# Tuning a nanobody against a DUF2190 family protein

The starting design is a nanobody that reaches its target, a DUF2190 family protein from an unclassified Ottowia, mainly through its CDR loops. Nothing here has been tested at the bench: structures and binding effects are all computed.

Target sequence (possibly a single domain): MSALIPTVAHRGARNAATIELLDDGPGQAAIHLYESAGGALLAVRKLKKPCGILNAAGQIALQQADEDDLIAAGGDAAHGELVSASGVSVGEGSVTDGAGSGVFKLVSGTTLIAGGVLRLVEPALLG

Starting nanobody: QVQLVESGGGLVQAGGTLKLSCAASGSTFIFAREAWYRQAPGKQRELVASISSAGGTYYADSVKGRFTISKDNAENTLYLRMNSLKPEDTAVYYCKADTVIDGKPGEYWGQGTQVTVSS

Structure prediction before any mutation:
């Protein structure tokens, strides 16, 4: 059984809808970082509004907020969740440092220290 | 002020069933994630199951296929249905709610309810 192979235009249309979903609400979209897929919430990385722009390949390039985010609890982050401006979970994926293959890649590695700075490696691409 | 209150624990024979409840009061905002943890005597507290605001669920390997987490949003109550209970499931079970307020993560815990599974 073959899967449908989307064109760049189709990928862009889906990803534009994803951006609209993420930005829909009074707040900002964010990435919630967890110890594991079902584990404790460690940190939040806020995104701008709009939370992303489409690149030439139709992918979302996430736009990280300028302000630093507070790491509330130290720990090892392994799982991330993309959350809309209204607090709704949109998608999830693995977390690694910049050398890894995670969906979300952290500049300073995955061991989070309370009060430290949290940033994704750019470009942070989805889709 | 959020309060989480667990109920439904007790003594049950191996192979039995229990349903735990966690009633949340004092808040109208959506939790980022809700979860059940447990702590057996002499052991670290461990995650049992969690549910996201979108209804996605996660289970520890030791309970998959036997336990079911669910949420009743109208009653603001989190549940854990535990089937095929084993002596190894004996622990205090805690309800947890994760919050994000103004971009800051936070958490609330219940006081716990004892589950004892006899052989």
């Amino acid at each position: 059984m073959s899967a449908l192979i989307p064109t760049v235009a189709h990928r862009g249309a889906r990803n534009a809808a994803t951006i609209e979903l993420l930005d829909d609400g009074p707040g900002q979209a964010a990435i919630h970082l967890y110890e594991s897929a079902g584990g404790a919430l460690l940190a939040v990385r806020k995104l701008k509004k709009p939370c992303g722009i489409l690149n030439a390949a139709g992918q979302i390039a996430l736009q990280q907020a300028d302000e630093d985010d507070l790491i509330a609890a130290g720990g090892d982050a392994a799982h991330g969740e993309l959350v809309s401006a209204s607090g709704v979970s949109v998608g999830e994926g693995s977390v690694t440092d910049g050398a890894g293959s995670g969906v979300f890649k952290l500049v300073s590695g995955t061991t989070l220290i309370a009060g430290g700075v949290l940033r994704l490696v750019e470009p942070a691409l989805l889709g | 002020q959020v309060q989480l209150v667990e109920s439904g624990g007790g003594l049950v024979q191996a192979g039995g069933t229990l349903k735990l409840s966690c009633a949340a009061s004092g808040s109208t905002f959506i939790f980022a994630r809700e979860a059940w943890y447990r702590q057996a005597p002499g052991k670290q507290r461990e995650l049992v199951a969690s549910i996201s605001s979108a209804g996605g669920t996660y289970y520890a390997d030791s309970v998959k296929g036997r336990f079911t987490i669910s949420k009743d949003n109208a009653e603001n109550t989190l549940y854990l249905r535990m089937n095929s209970l084993k002596p190894e499931d004996t622990a205090v079970y805690y309800c947890k709610a994760d919050t994000v307020i103004d971009g800051k993560p936070g958490e609330y815990w219940g006081q716990g309810t004892q589950v004892t599974v006899s052989s």

Numbering runs sequentially along each chain, with no antibody scheme. In CDR1, R33 rests on target Y34 and hydrogen-bonds to the backbone of target A37. Framework L47 and CDR2's S50 and Y58 surround target G38. In CDR3, D98, V100 and P105 cover a patch that includes target H32, L41 and V44.

Mutations are always in the nanobody. Each variant is built on and compared with the parent, the leading design at that point.

## 1. R33->D and S53->R

Q: R33 holds target Y34 and A37, while S53 in CDR2 grazes target G87, V88 and S89. What follows from changing both?

A: Predicted affinity decreases sharply, and the variant cannot be placed reliably. Aspartate lacks arginine's reach and reverses its charge, while the new arginine may crowd the target loop. Either could be responsible.

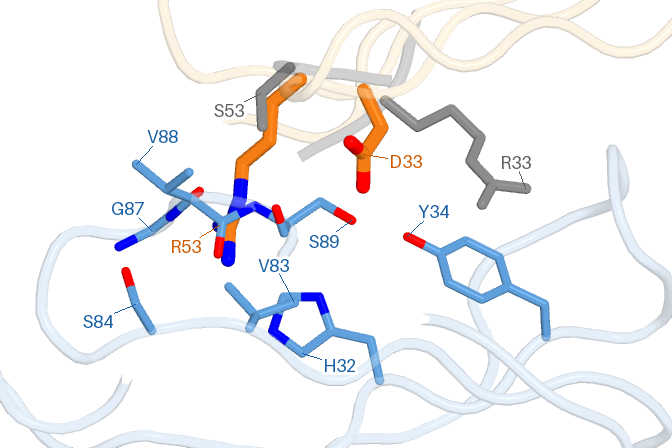
R33->D and S53->R laid onto the parent's pose near target Y34 and G87 to S89, with old side chains gray, new ones orange and target residues blue. Here and below, any dashes link polar atoms that lie close in one sampled model; the description keeps to bonds found in a majority of the models.

## 2. S52->N

Q: S52 in CDR2 only brushes target E81. What does asparagine do there?

A: Predicted binding is improved, and this becomes the parent. N52 hydrogen-bonds to E81, probably because its amide reaches farther than a hydroxyl. Neighbouring S53 and A54 engage target S89, although S50 lets go of target G38.

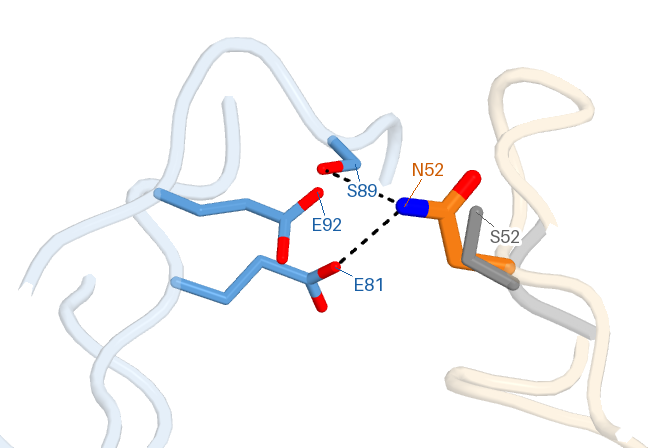
S52->N with target E81, S89 and E92.

## 3. I30->N and V100->L

Q: I30 in CDR1 skims target S86 and G87, and V100 sits against target H32 and V44. How do asparagine and leucine compare?

A: The modelled interface deteriorates badly. N30 finds no lasting partner, L100 keeps V44 but loses H32, and R33 loses a backbone bond the parent makes to target G39. Leucine may fit poorly, but its effect cannot be separated from asparagine's.

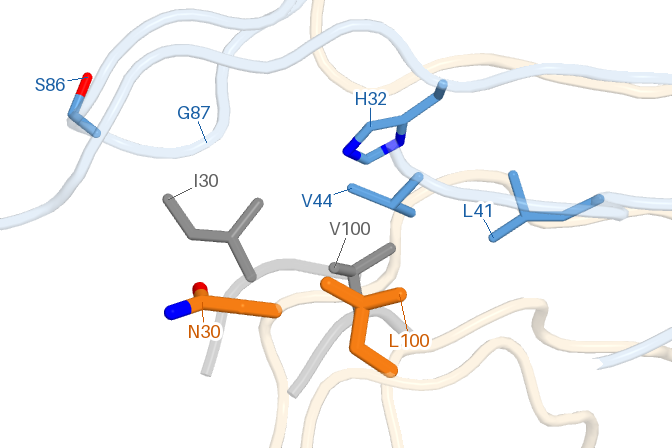
V100->L and I30->N with target H32, V44, S86 and G87.

## 4. G56->T and G103->F

Q: G56 in CDR2 has no consistent contact, and G103 in CDR3 just reaches target V44. What happens when both gain side chains?

A: Predicted affinity increases, and both mutations are carried forward. F103 lies across target Q28, A30, V44 and K46, while T56 merely grazes target E92. The ring covering that largely nonpolar surface is the likelier cause, though neither mutation is tested alone.

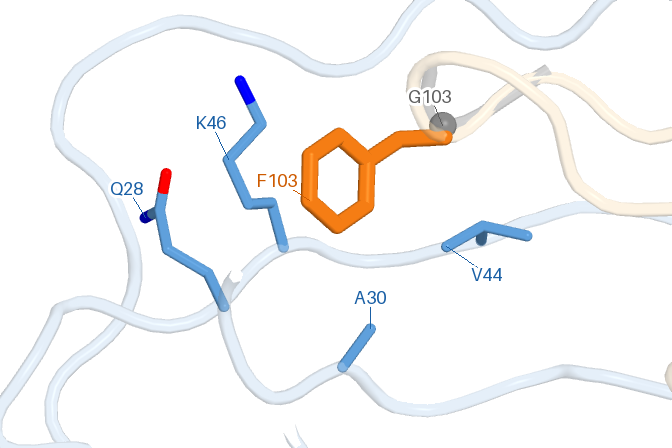
G103->F with target Q28, A30, V44 and K46.

## 5. A32->L and R33->F

Q: A32 in CDR1 lightly touches target H32 and Y34. R33 now adds a salt bridge with target E81 to its contacts with Y34, A37 and G39. Do larger hydrophobic surfaces suit this spot?

A: The pair is predicted to impair binding severely, leaving no dependable pose. Phenylalanine cannot replace arginine's hydrogen bonds or charge, and leucine may add crowding.

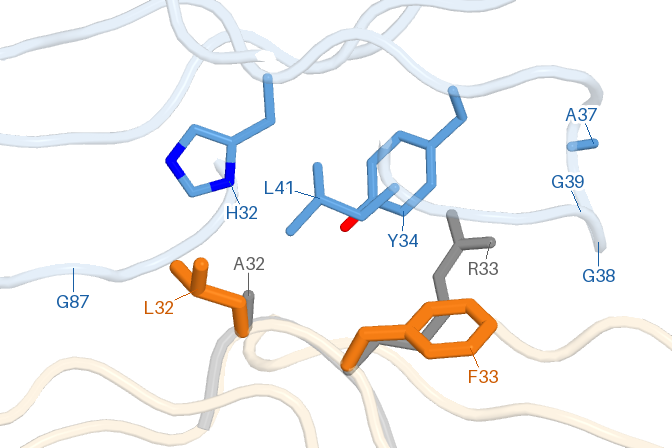
R33->F and A32->L laid onto the parent's pose near target H32, Y34 and A37 to G39.

## 6. A32->W and F103->L

Q: A32 sits near target H32 and Y34, and F103 spans the patch around target V44. What if the first gains a ring and the second loses one?

A: Predicted binding is greatly reduced, and the nanobody's position becomes uncertain. Tryptophan may be too large, leucine may cover too little, or both.

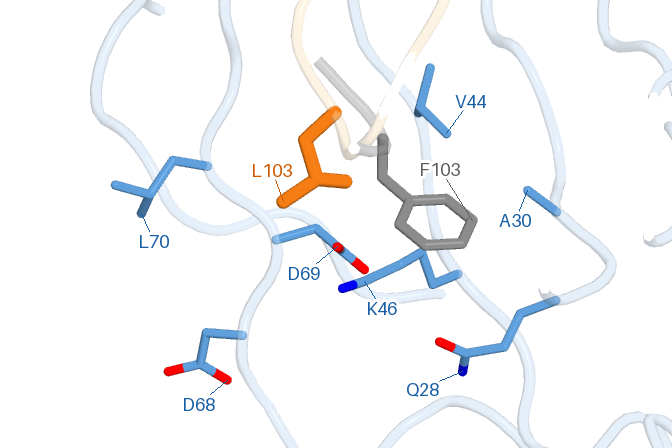
F103->L with target Q28, A30, V44 and K46.

## 7. A54->K

Q: A54 in CDR2 rests against target S89. How does lysine fare?

A: Predicted affinity decreases. K54 keeps only a glancing contact with S89 and gains no charged partner, so a long, charged side chain seems a poor match here.

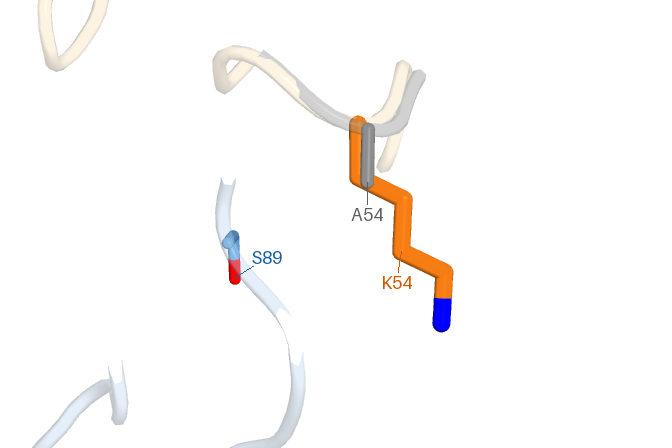
A54->K with target S89.

## 8. R33->L and F103->I

Q: R33 links target Y34, A37, G39 and E81, while F103 covers target Q28, A30, V44 and K46. Can aliphatic residues do these jobs?

A: The modelled interface deteriorates drastically, with no trustworthy pose. Losing arginine's polar bonds or the ring's broad face could each explain it.

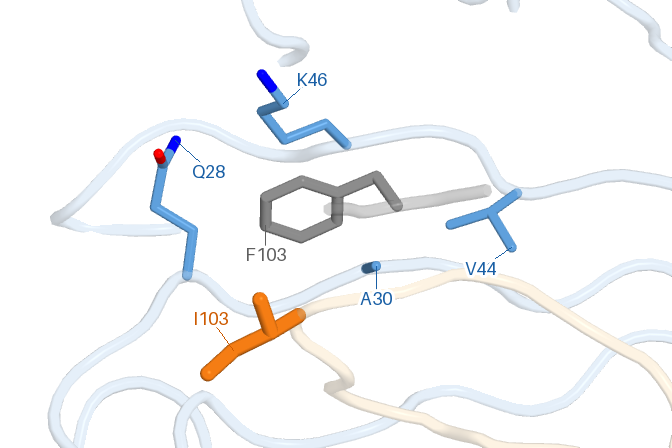
F103->I laid onto the parent's pose near target Q28, A30, V44 and K46.

## 9. S53->T

Q: S53 hydrogen-bonds to the backbone of target G87 and S89. Does an extra methyl group matter?

A: Predicted binding is essentially unchanged, so the parent stays. T53 loses the G87 bond but keeps the one to S89, which appears to be enough.

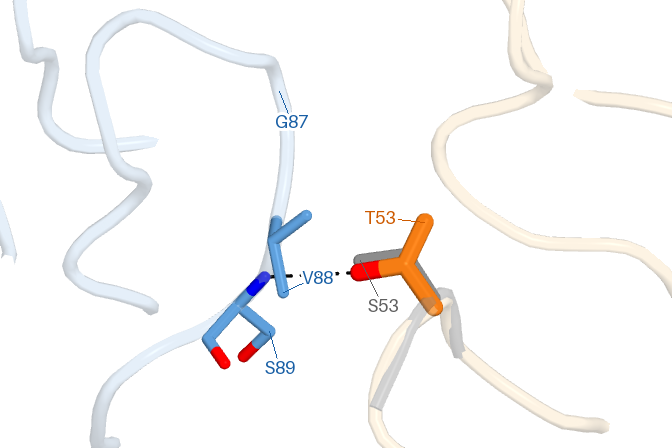
S53->T with target G87, V88 and S89.

## 10. K104->I

Q: K104 in CDR3 has no regular partner on the target. What does a hydrophobic replacement do?

A: Predicted affinity stays about level. I104 also stays clear of the target, which probably explains the indifference.

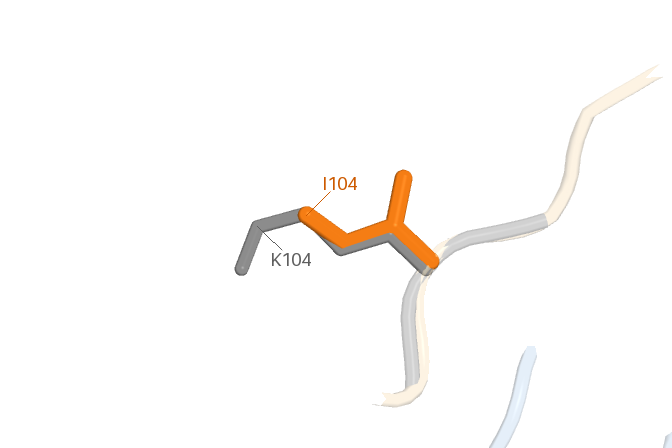
K104->I, with no target residue close enough to draw.

## 11. T99->V

Q: T99 in CDR3 is in marginal contact with target L41. What if its hydroxyl becomes a methyl?

A: The modelled interface is about as good as before. V99 has a similar shape and grazes L41 too, apparently too lightly for its greasier surface to count.

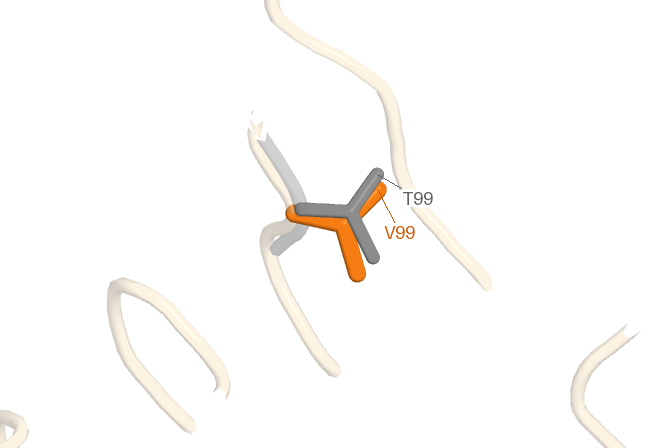
T99->V, with no target residue near enough to show.

## 12. S53->T and D98->S

Q: S53 bonds to the backbone of target G87 and S89, and D98 leans on target L41. What do threonine and serine make of these sites?

A: Predicted binding barely moves. T53 keeps the S89 bond and S98 still meets L41, suggesting that the charge at 98 is dispensable. Nanobody S50 and Y58 gain hydrogen bonds to target G38 and E92 respectively, while A54 slips off S89.

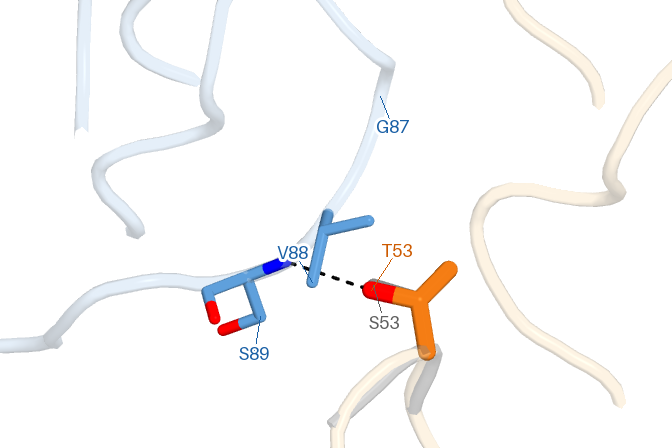
S53->T with target G87 to S89.

## 13. S53->T and I101->E

Q: S53 holds target G87 and S89, whereas I101 in CDR3 makes no stable contact. What if threonine at 53 comes with an acid at 101?

A: There is little change in predicted affinity. T53 again bonds to S89, and E101 finds no partner. R33's salt bridge with target E81 disappears, so that interaction may not be essential.

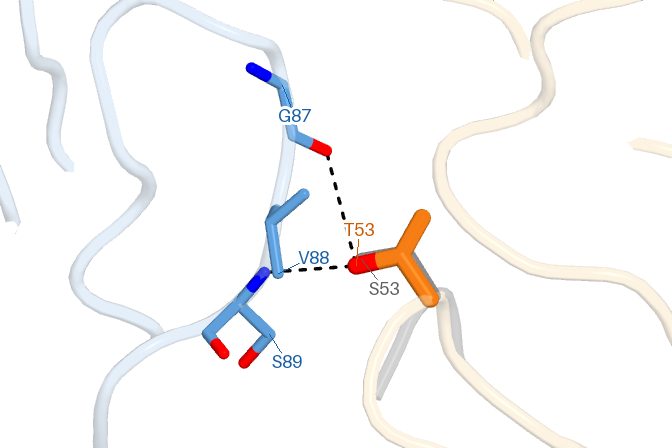
S53->T beside target G87, V88 and S89.

## 14. S53->G

Q: What happens if S53, with its bonds to target G87 and S89, has no side chain at all?

A: Predicted binding is steeply reduced. G53 loses its hold, N52 and A54 both lose target S89, and R33's salt bridge goes. Since threonine is tolerated, a hydroxyl probably anchors this part of CDR2, though glycine's flexibility may also contribute.

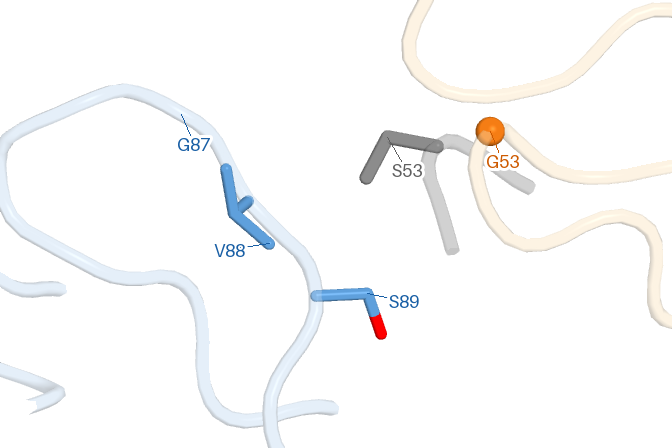
S53->G with target G87, V88 and S89.

## 15. V100->F

Q: V100 nestles against target H32 and V44. How does an aromatic ring do here?

A: This mutation alone is predicted to impair binding heavily, and no convincing pose emerges. The site probably has room only for something compact, which would also fit the leucine in variant 3.

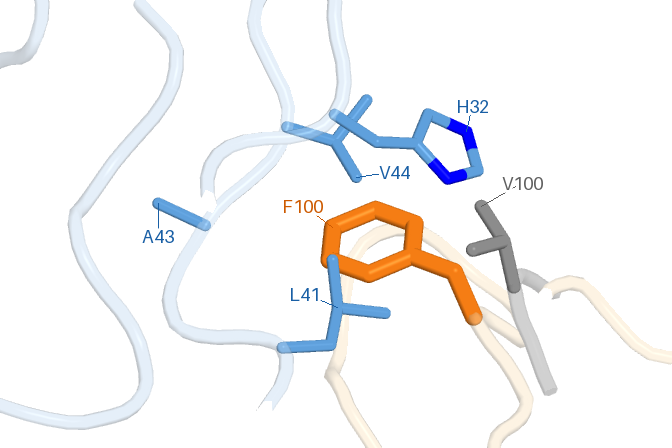
V100->F with target H32, L41, A43 and V44.

## 16. F103->W

Q: F103 covers target Q28, A30, V44 and K46. What does a larger ring change?

A: Predicted affinity is roughly the same, and phenylalanine stays. W103 keeps Q28 and K46 but gives up A30 and V44. Its broader face may compensate, though the contacts do not show this.

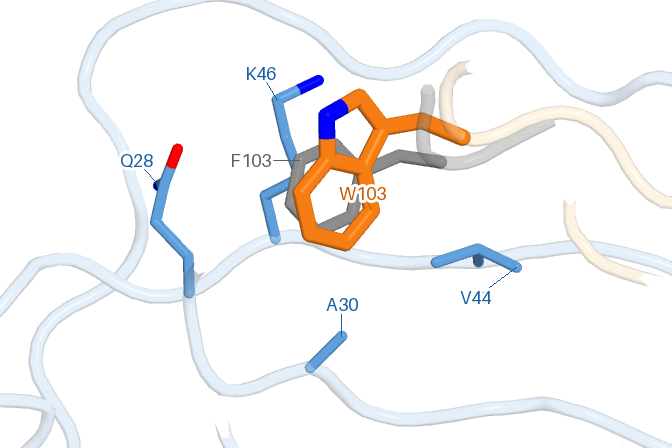
F103->W with target Q28, A30, V44 and K46.

## What this target wants

The best design overall is variant 4, carrying S52->N, G56->T and G103->F. Its predicted binding is greatly improved over the start, and confidence in the modelled interface is moderate.

Final nanobody: QVQLVESGGGLVQAGGTLKLSCAASGSTFIFAREAWYRQAPGKQRELVASINSAGTTYYADSVKGRFTISKDNAENTLYLRMNSLKPEDTAVYYCKADTVIDFKPGEYWGQGTQVTVSS

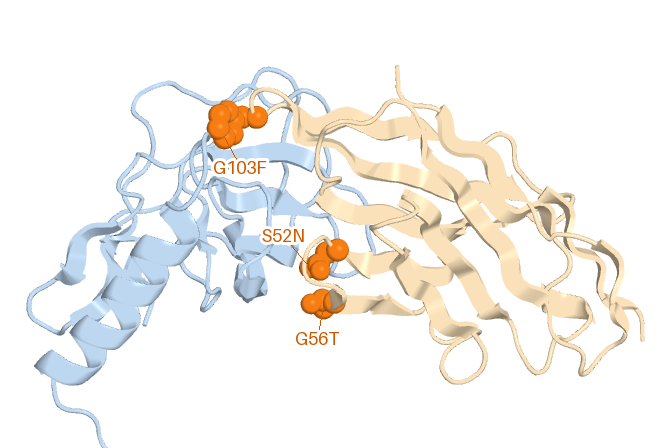
The final complex, with the target pale blue, the nanobody pale orange and side chains that differ from the start as orange spheres.

In CDR2, the predictions favor small polar residues facing target E81 and the G87 to S89 loop: asparagine at 52 and serine or threonine at 53, followed by alanine at 54. Glycine at 53 and lysine at 54 are best avoided.

In CDR3, they favor a compact valine at 100 against target H32 and V44, where phenylalanine fares badly, and an aromatic ring at 103 reaching target Q28 and K46. Nanobody positions 98, 99, 101 and 104 tolerate the substitutions tried. L47, Y58 and P105 also contact the target but are never varied.

In CDR1, they favor keeping arginine at 33, against target Y34 and the backbone of A37 and G39, beside a small residue at 32. That advice is less certain, as is the case against aliphatic residues at 103, because each of those substitutions comes paired with another mutation.